# Designing a minibinder against a polyhydroxyalkanoic acid system protein

Target, a polyhydroxyalkanoic acid system protein from Sphingomonadaceae: MATPTIIEIPHNLGRDEARRRMAAGIGKLASHIPGGAATVTHSWPSQDQLSLTVTTMGVEVPCTVDAQDTRLRVTLQLPAMLGLMSGPIKAIVQKQGERLLLDKKPDQTA

Starting minibinder, 84 residues: SRKERFIKKLKKKRKEHPDPAFRSMLQFLIEIAEDLDEDEDEEEEVEILEEILEQVIKIPSPEMYAALASPRALISLLRIAFNN

Here is the predicted structure of the unmutated complex.
């Protein structure tokens, strides 16, 4: 009964540039995961969709990042027992994602 | 600042807690909080993190650890890919 957490993060890069950056970024991700308490594996089900699975303590959380023209659509399949975490997790990923993708300051919100 | 006080609280809780998995969950929250800019959205973001902390305290399970590890991995990906 787990419902995926869906997070849409706007950007102004365009689909191709977003895809290119995701590809470069995922290639570097394993070397930047602190600890080693979590394992990240990934694949590309389609040209513009990145699939990654975060595994820790025997629990897997499948995630996707879909590059679209004006946004990234991120999904997380949290364990069903943690449905209440969906909102807070979405909020923090959304806010951090917006900060990173819309690296604009005063003029962007006009 | 509110963010700095929240981070200090998290570090104290992590230092005092004997369970390594719980300490790792607090470390995830500390890292997210340390990445916040000190701007007008800081208080809202701290409130979200406080809500997450409350749930971590209530449900300290392997599933909670995984639930926190996934946004940490995603934010790291986004930072590597888009922050330049």
């Amino acid at each position: 009964m787990a419902t995926p957490t869906i997070i849409e993060i706007p950007h102004n890069l365009g689909r191709d540039e977003a895809r290119r950056r995701m590809a470069a970024g995922i290639g570097k991700l394993a070397s930047h995961i602190p600890g080693g308490a979590a394992t990240v594996t990934h694949s590309w089900p389609s040209q513009d969709q990145l699939s990654l699975t975060v595994t820790t303590m025997g629990v897997e959380v499948p995630c996707t990042v879909d590059a679209q023209d004006t946004r990234l659509r991120v999904t997380l399949q949290l364990p069903a027992m943690l449905g209440l975490m969906s909102g807070p997790i979405k909020a923090i990923v959304q806010k951090q994602g917006e900060r990173l993708l819309l690296d604009k300051k005063p003029d962007q919100t006009a | 600042s509110r963010k700095e006080r929240f981070i200090k609280k998290l570090k104290k809780k992590r230092k005092e807690h004997p369970d390594p998995a719980f300490r790792s969950m607090l470390q995830f929250l500390i890292e997210i909080a340390e990445d916040l800019d000190e701007d007008e959205d800081e208080e809202e973001e701290v409130e979200i993190l406080e809500e997450i902390l409350e749930q971590v305290i209530k449900i300290p399970s392997p599933e909670m650890y995984a639930a926190l590890a996934s946004p940490r991995a995603l934010i790291s990906l986004l930072r590597i890919a888009f922050n330049n």

The target's site combines nonpolar strand residues, including I9, V61 and V74, with helices carrying M22, I26, M85 and I92. Positively charged K95 and R99 and a loop around P34 also belong to it. The binder approaches mainly with helices 3 and 4.

All structures and binding outcomes here are computational estimates, and none has been measured.

## Q to L at position 55

Problem: Binder Q55, in helix 3, rests against target M85. Does a nonpolar side chain do better?

Solution: Predicted binding is essentially unchanged. L55 meets the same methionine, and the starting design remains the running best.

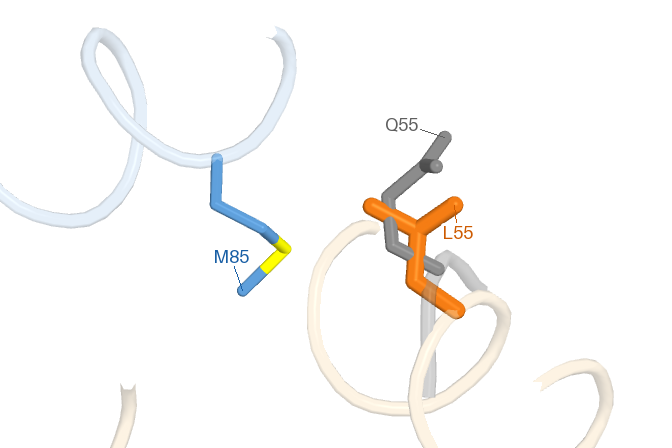
Q to L at position 55, with the old side chain gray, the new one orange and target M85 blue. Here and below, any dashes link polar atoms that lie close in one sampled model; the description keeps to bonds found in a majority of the models.

## N to G at position 83

Problem: Binder N83, in the terminal loop, contacts target L100. What happens without its side chain?

Solution: The result is a predicted gain, and this mutant becomes the running best. G83 only grazes target L100, while binder S24 gains a hydrogen bond to the target's P34 backbone. Glycine's flexibility may let the binder settle differently, though the local contacts do not explain the gain.

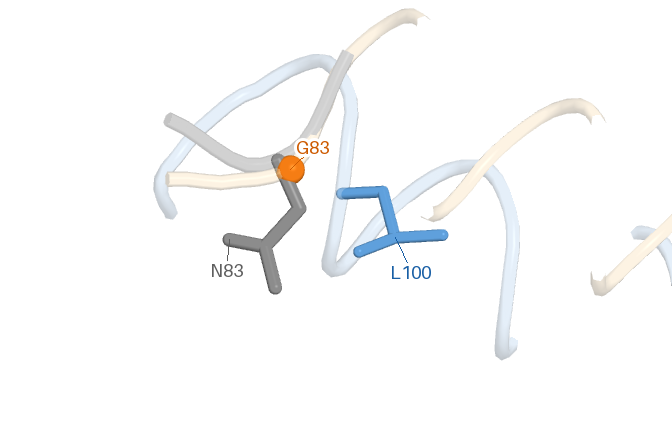
N to G at position 83, beside target L100.

## E to M at position 45

Problem: Binder E45, in helix 3, lies against target K95. Is it worth trading its charge for methionine?

Solution: The substitution is predicted to improve binding and is carried forward. M45 keeps target K95 and adds I92. A flexible nonpolar chain probably suits both the isoleucine and the lysine's hydrocarbon stem.

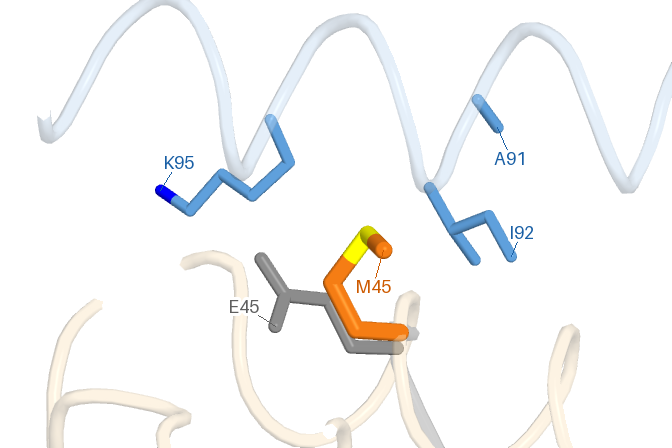
E to M at position 45, with target A91, I92 and K95.

## K to F at position 9 and L to F at position 78

Problem: Binder K9, in helix 1, has no consistent target contact, and L78, in helix 4, skims target I9, L72, G97 and L100. Do phenylalanines help?

Solution: The prediction hardly moves, so neither is kept. F78 settles against target I9 and L72, while F9 finds no steady partner. Closer contact need not bring a benefit.

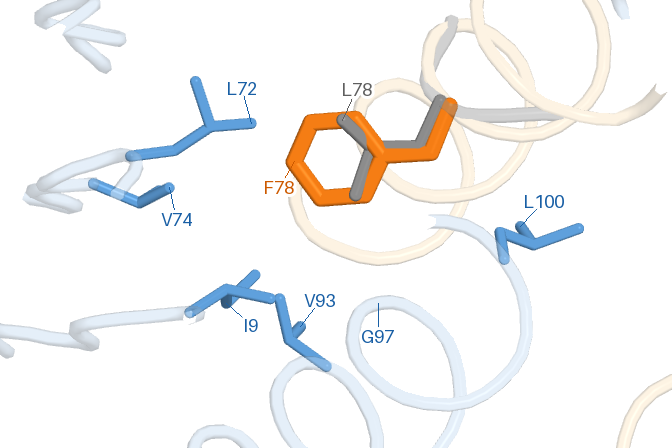
L to F at position 78, near target I9, L72, G97 and L100.

## E to M at position 51

Problem: Binder E51, in helix 3, contacts target P88. How does methionine fare here?

Solution: No real change in binding is predicted, and E51 stays. M51 only brushes the proline, apparently finding little surface to bury.

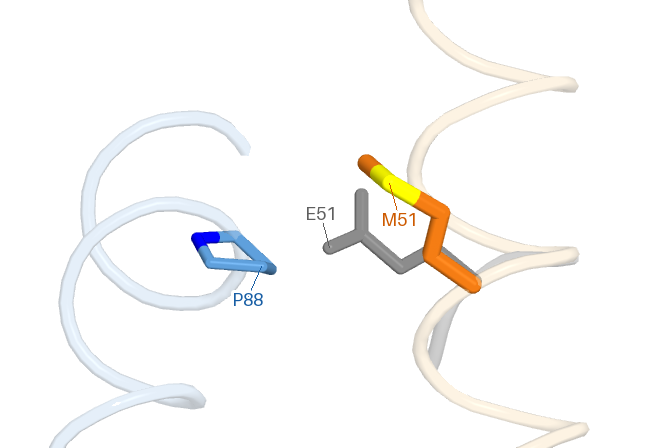
E to M at position 51, beside target P88.

## I to V at position 52 and L to F at position 74

Problem: Binder I52, in helix 3, touches target M85, P88 and I92, and L74, in helix 4, touches target V74 and V93. What if the first shrinks and the second grows?

Solution: Together they are predicted to stabilize the complex, and both enter the running best. V52 retains only target M85, while F74 keeps its partners and adds target I9, C63 and V65. The ring plausibly fills a nonpolar pocket against the strands, but neither substitution is tested alone.

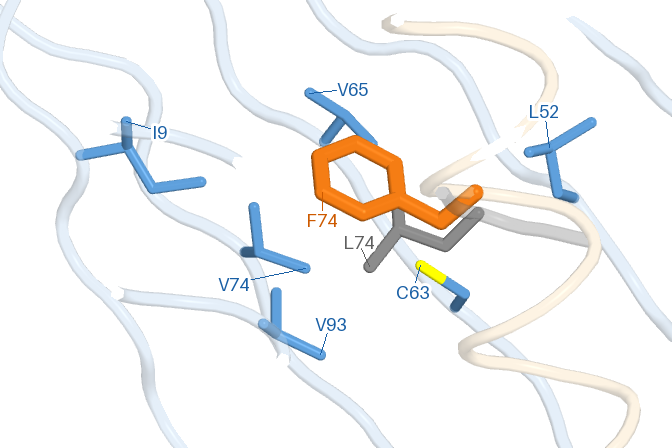
L to F at position 74, among target I9, C63, V65, V74 and V93.

## I to V at position 32

Problem: Binder I32, in helix 2, meets target I92 and Q96. Does removing one carbon matter?

Solution: Predicted binding holds level, so I32 is retained. V32 keeps target I92 but loses Q96, suggesting that the latter contact contributes little.

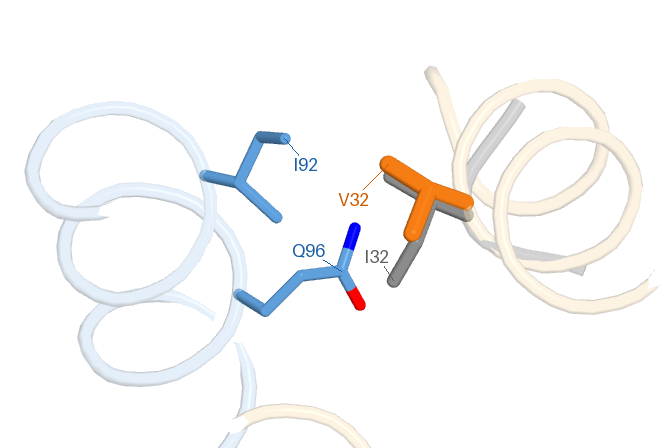
I to V at position 32, with target I92 and Q96.

## I to F at position 48 and L to E at position 49

Problem: In binder helix 3, I48 covers target P88, A91 and I92, and L49 also touches I92. What do a ring and an acid do here?

Solution: They bring a large predicted loss and are discarded. F48 meets target M85 and P88 in a shifted pose, and E49 has no lasting contact. Losing this nonpolar cover over target I92 is a likely cause, though either substitution could be responsible.

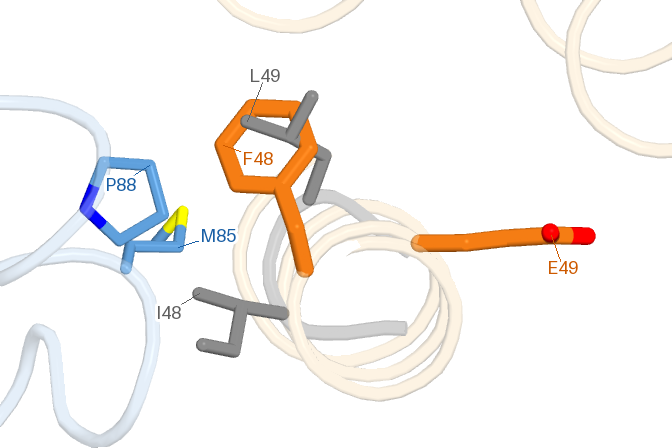
I to F at position 48 and L to E at position 49, near target M85 and P88, with the old binder overlaid on the new pose.

## I to V at position 32 and M to I at position 64

Problem: Binder I32 touches target I92 and Q96, and M64, in helix 4, touches target L82 and M85. How do valine and isoleucine fare together?

Solution: This mutant is predicted to impair binding and is dropped. Both positions keep their partners, although binder P20 and S24 lose their contacts with the target's P34 loop. Since V32 alone is neutral, suspicion falls on I64, whose early branch may fit less easily than flexible methionine.

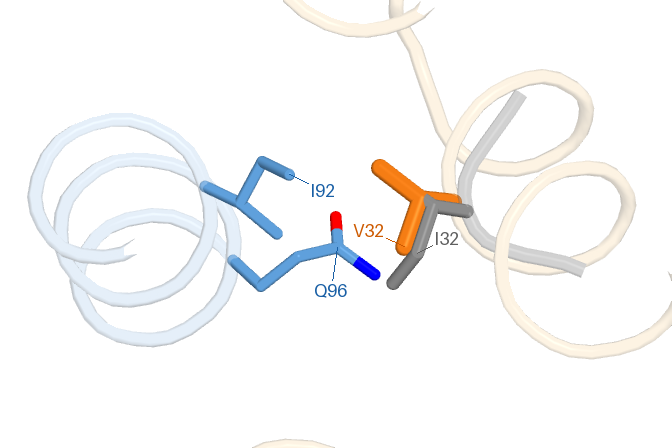
I to V at position 32 in the paired mutant, with target I92 and Q96.

## D to K at position 35

Problem: Binder D35, in helix 2, forms a salt bridge with target R99. What follows from reversing its charge?

Solution: The predicted effect is negligible, and D35 stays. K35 scarcely reaches target R99, but binder D37 forms a bridge to it instead, which may compensate.

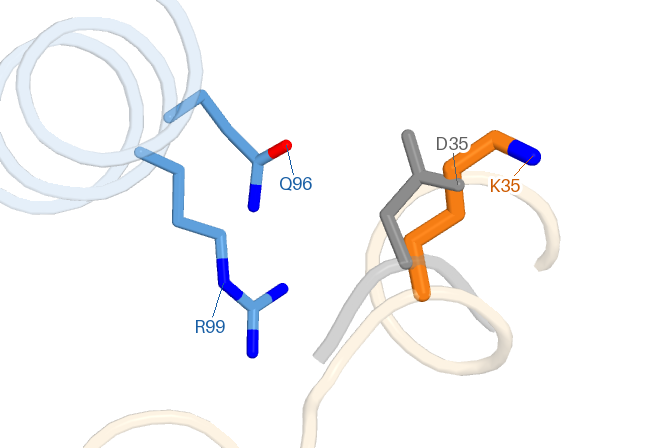
D to K at position 35, near target Q96 and R99.

## L to Y at position 77

Problem: Binder L77, in helix 4, sits against target G25 and I26. Is tyrosine a better fit?

Solution: Tyrosine is predicted to destabilize the complex, so leucine remains. Y77 adds target M22, L29, L50 and L52 and hydrogen-bonds to the M22 backbone, yet binder P20 and S24 lose their loop contacts. Accommodating the ring may disturb the fit elsewhere.

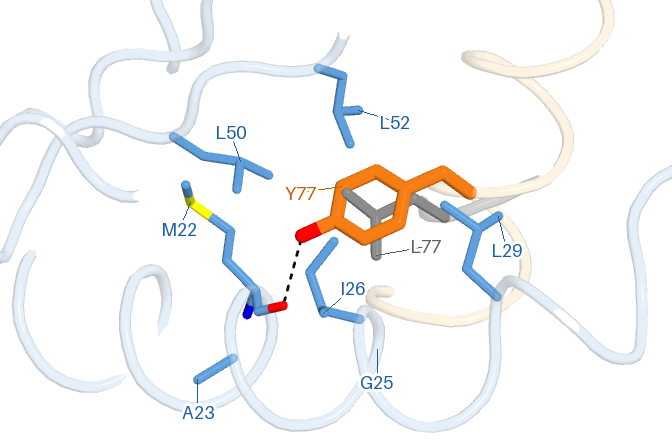
L to Y at position 77, among target M22, G25, I26, L29, L50 and L52.

## M to E at position 64 and R to N at position 72

Problem: In binder helix 4, M64 contacts target L82 and M85, while R72 grazes target I33 and P34. Can glutamate and asparagine take over?

Solution: A large predicted loss rules the pair out. E64 touches only target M81, and N72 has no stable partner. A charge probably suits that nonpolar patch poorly, but its effect cannot be separated from that of N72.

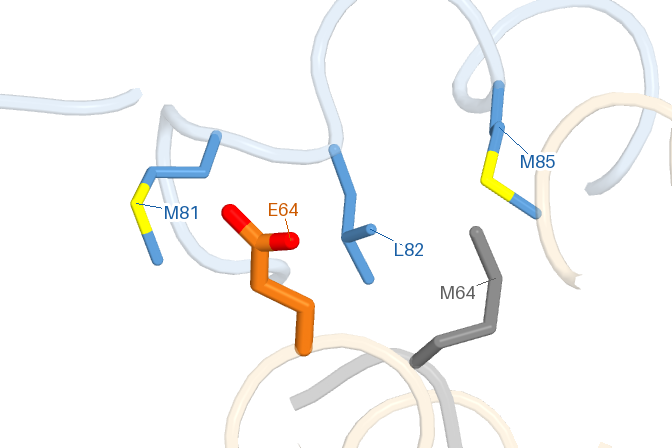
M to E at position 64, with target M81, L82 and M85.

## M to Y at position 45 and R to F at position 79

Problem: Binder M45 touches target I92 and K95, while R79, in helix 4, lies near the similarly charged target R99. Are aromatics preferable?

Solution: The mutant is predicted to impair binding severely and is set aside. F79 removes the charge pairing and reaches target L100, but Y45 keeps only target K95. Losing the I92 contact may matter, consistent with methionine's advantage over glutamate, although F79 could also contribute.

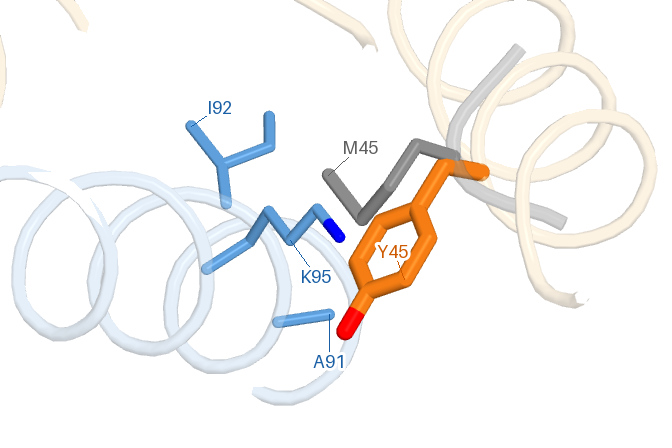
M to Y at position 45, with target A91, I92 and K95.

## I to L at position 32 and F to Y at position 82

Problem: Binder I32 meets target I92 and Q96, and F82, in helix 4, nestles among target L13, A18, R21, M22, L72 and L101. Do close chemical relatives make a difference?

Solution: Binding is predicted to stay much the same, and neither is adopted. L32 keeps both partners, while Y82 loses target M22 and hydrogen-bonds to the A18 backbone. Similar shapes probably preserve the fit.

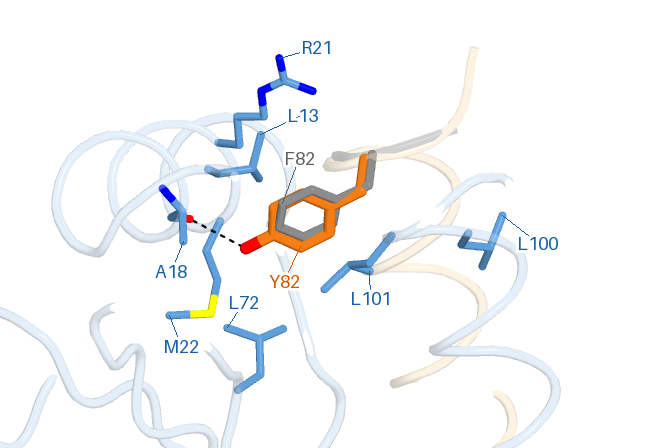
F to Y at position 82, among target L13, A18, R21, M22, L72 and L101.

## A to E at position 21

Problem: Binder A21, in helix 2, shares a backbone hydrogen bond with target G35. Does a longer, acidic side chain add anything?

Solution: There is no clear predicted gain or loss, so A21 stays. E21 touches target G36 and M57 and hydrogen-bonds to the A37 backbone, apparently exchanging one loop attachment for another.

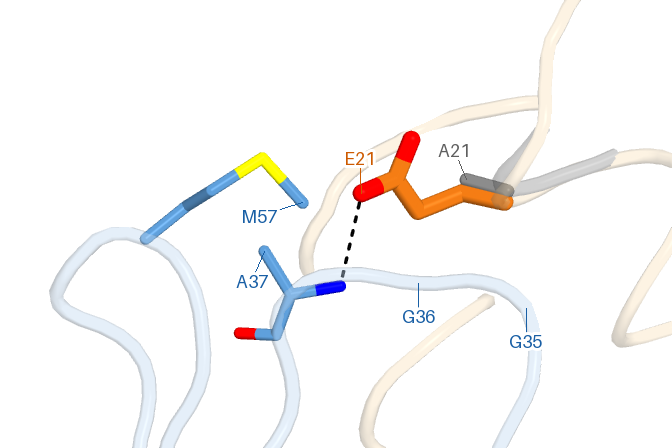
A to E at position 21, beside target G35, G36, A37 and M57.

## A to Y at position 66

Problem: Binder A66, in helix 4, faces target strand residues V59 and V61. What does a much larger residue do?

Solution: It is predicted to destabilize the complex greatly and is rejected. Y66 reaches target T56, M57 and V59 but loses V61, and binder D39 loses its salt bridge to target K95. Alanine probably allows a close approach that tyrosine obstructs.

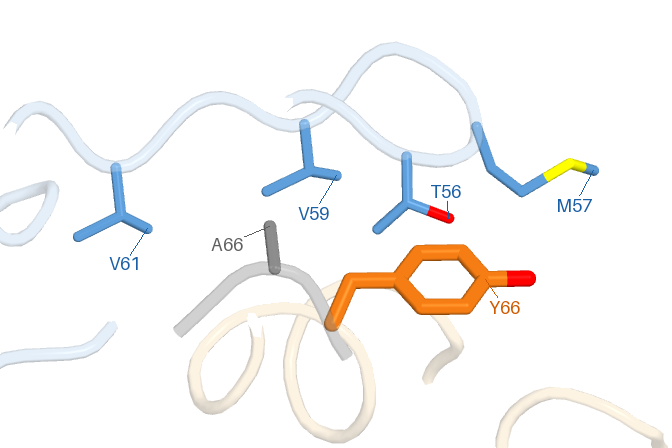
A to Y at position 66, with target T56, M57, V59 and V61.

## I to V at position 80

Problem: Binder I80, in helix 4, contacts target G25, K28 and L29. How does the shorter valine compare?

Solution: The two are about equal in predicted binding, and I80 remains. V80 gives up target L29, which seems dispensable for this position.

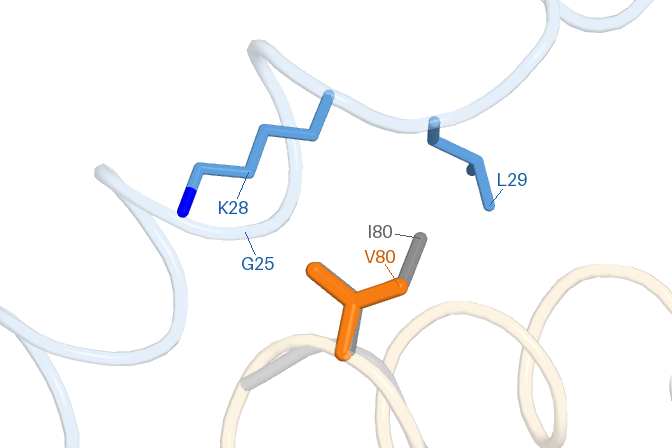
I to V at position 80, with target G25, K28 and L29.

## L to V at position 77 and L to K at position 78

Problem: Binder L77 touches target G25 and I26, and L78 now touches target L101. What comes of shortening one and charging the other?

Solution: The predicted loss is large, and both leucines stay. V77 meets target G25 and L29, while K78 trades its nonpolar contact for a hydrogen bond to the target's Q96 backbone. Burying a charge where leucine and phenylalanine are tolerated may be costly, but valine, a weaker helix former, could share the blame.

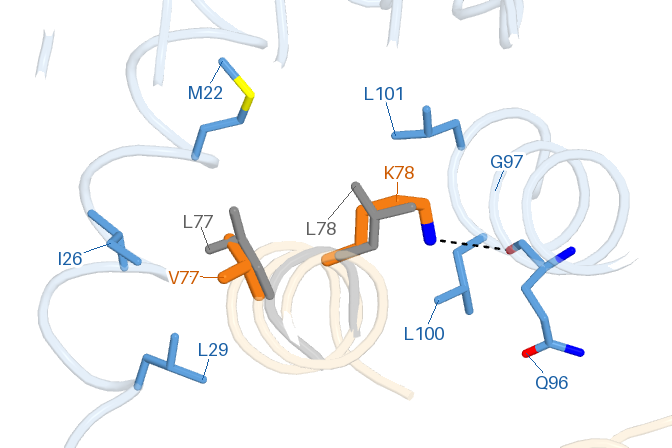
L to V at position 77 and L to K at position 78, near target I26, L29, Q96 and L101.

## S to Y at position 24

Problem: Binder S24, in helix 2, hydrogen-bonds to the target's P34 backbone. Can a larger hydroxyl-bearing residue serve?

Solution: Tyrosine is predicted to impair binding sharply and is not kept. Y24 lies against target I33, P34 and A37 without the hydrogen bond. Its ring probably carries the hydroxyl too far out and crowds the loop.

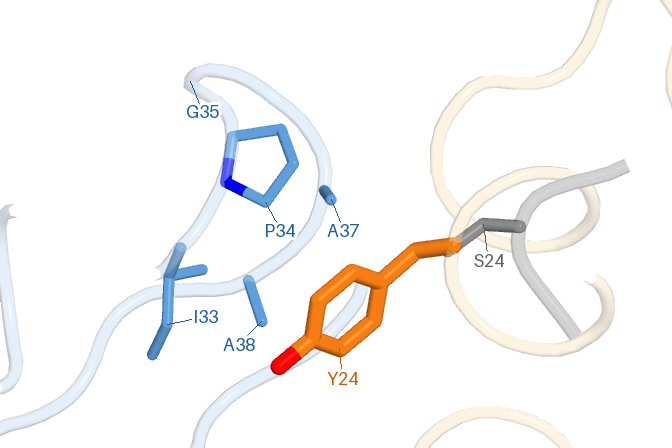
S to Y at position 24, beside target I33, P34 and A37.

## The overall best design

The best design is the mutant that introduces I to V at position 52 and L to F at position 74, on top of N to G at position 83 and E to M at position 45. It shows a large predicted gain over the start, with a confidently modelled interface.

Final sequence: SRKERFIKKLKKKRKEHPDPAFRSMLQFLIEIAEDLDEDEDEEEMVEILEEVLEQVIKIPSPEMYAALASPRAFISLLRIAFGN

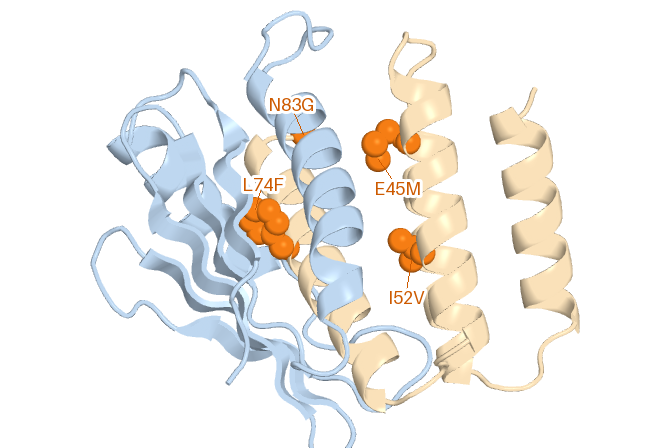
The final complex, with the target pale blue, the binder pale orange and side chains that differ from the start as orange spheres.

## What this target wants from a binder

The predictions favor a largely nonpolar face on binder helix 4, sized to each site. F74 reaches the target's strands, an aromatic at 82 sits among target L13, L72 and L101, and flexible M64 meets target L82 and M85. Position 66 appears to need a small residue, 77 prefers leucine, and 78 accepts leucine or phenylalanine. Just beyond the helix, glycine is favored at 83.

Binder I32, M45, I48 and L49 supply aliphatic cover for target I92, with V52 nearby on target M85. Small, polar S24 suits the target's P34 backbone. Binder acids pair with target K95 and R99, although the bridge from D35 appears replaceable.

The predictions argue against tyrosine at binder positions 24, 66 and 77, even when it adds contacts. Less certainly, because the evidence comes from paired substitutions, they also disfavor charges at 49, 64 and 78, aromatics at 45 and 48, and isoleucine at 64.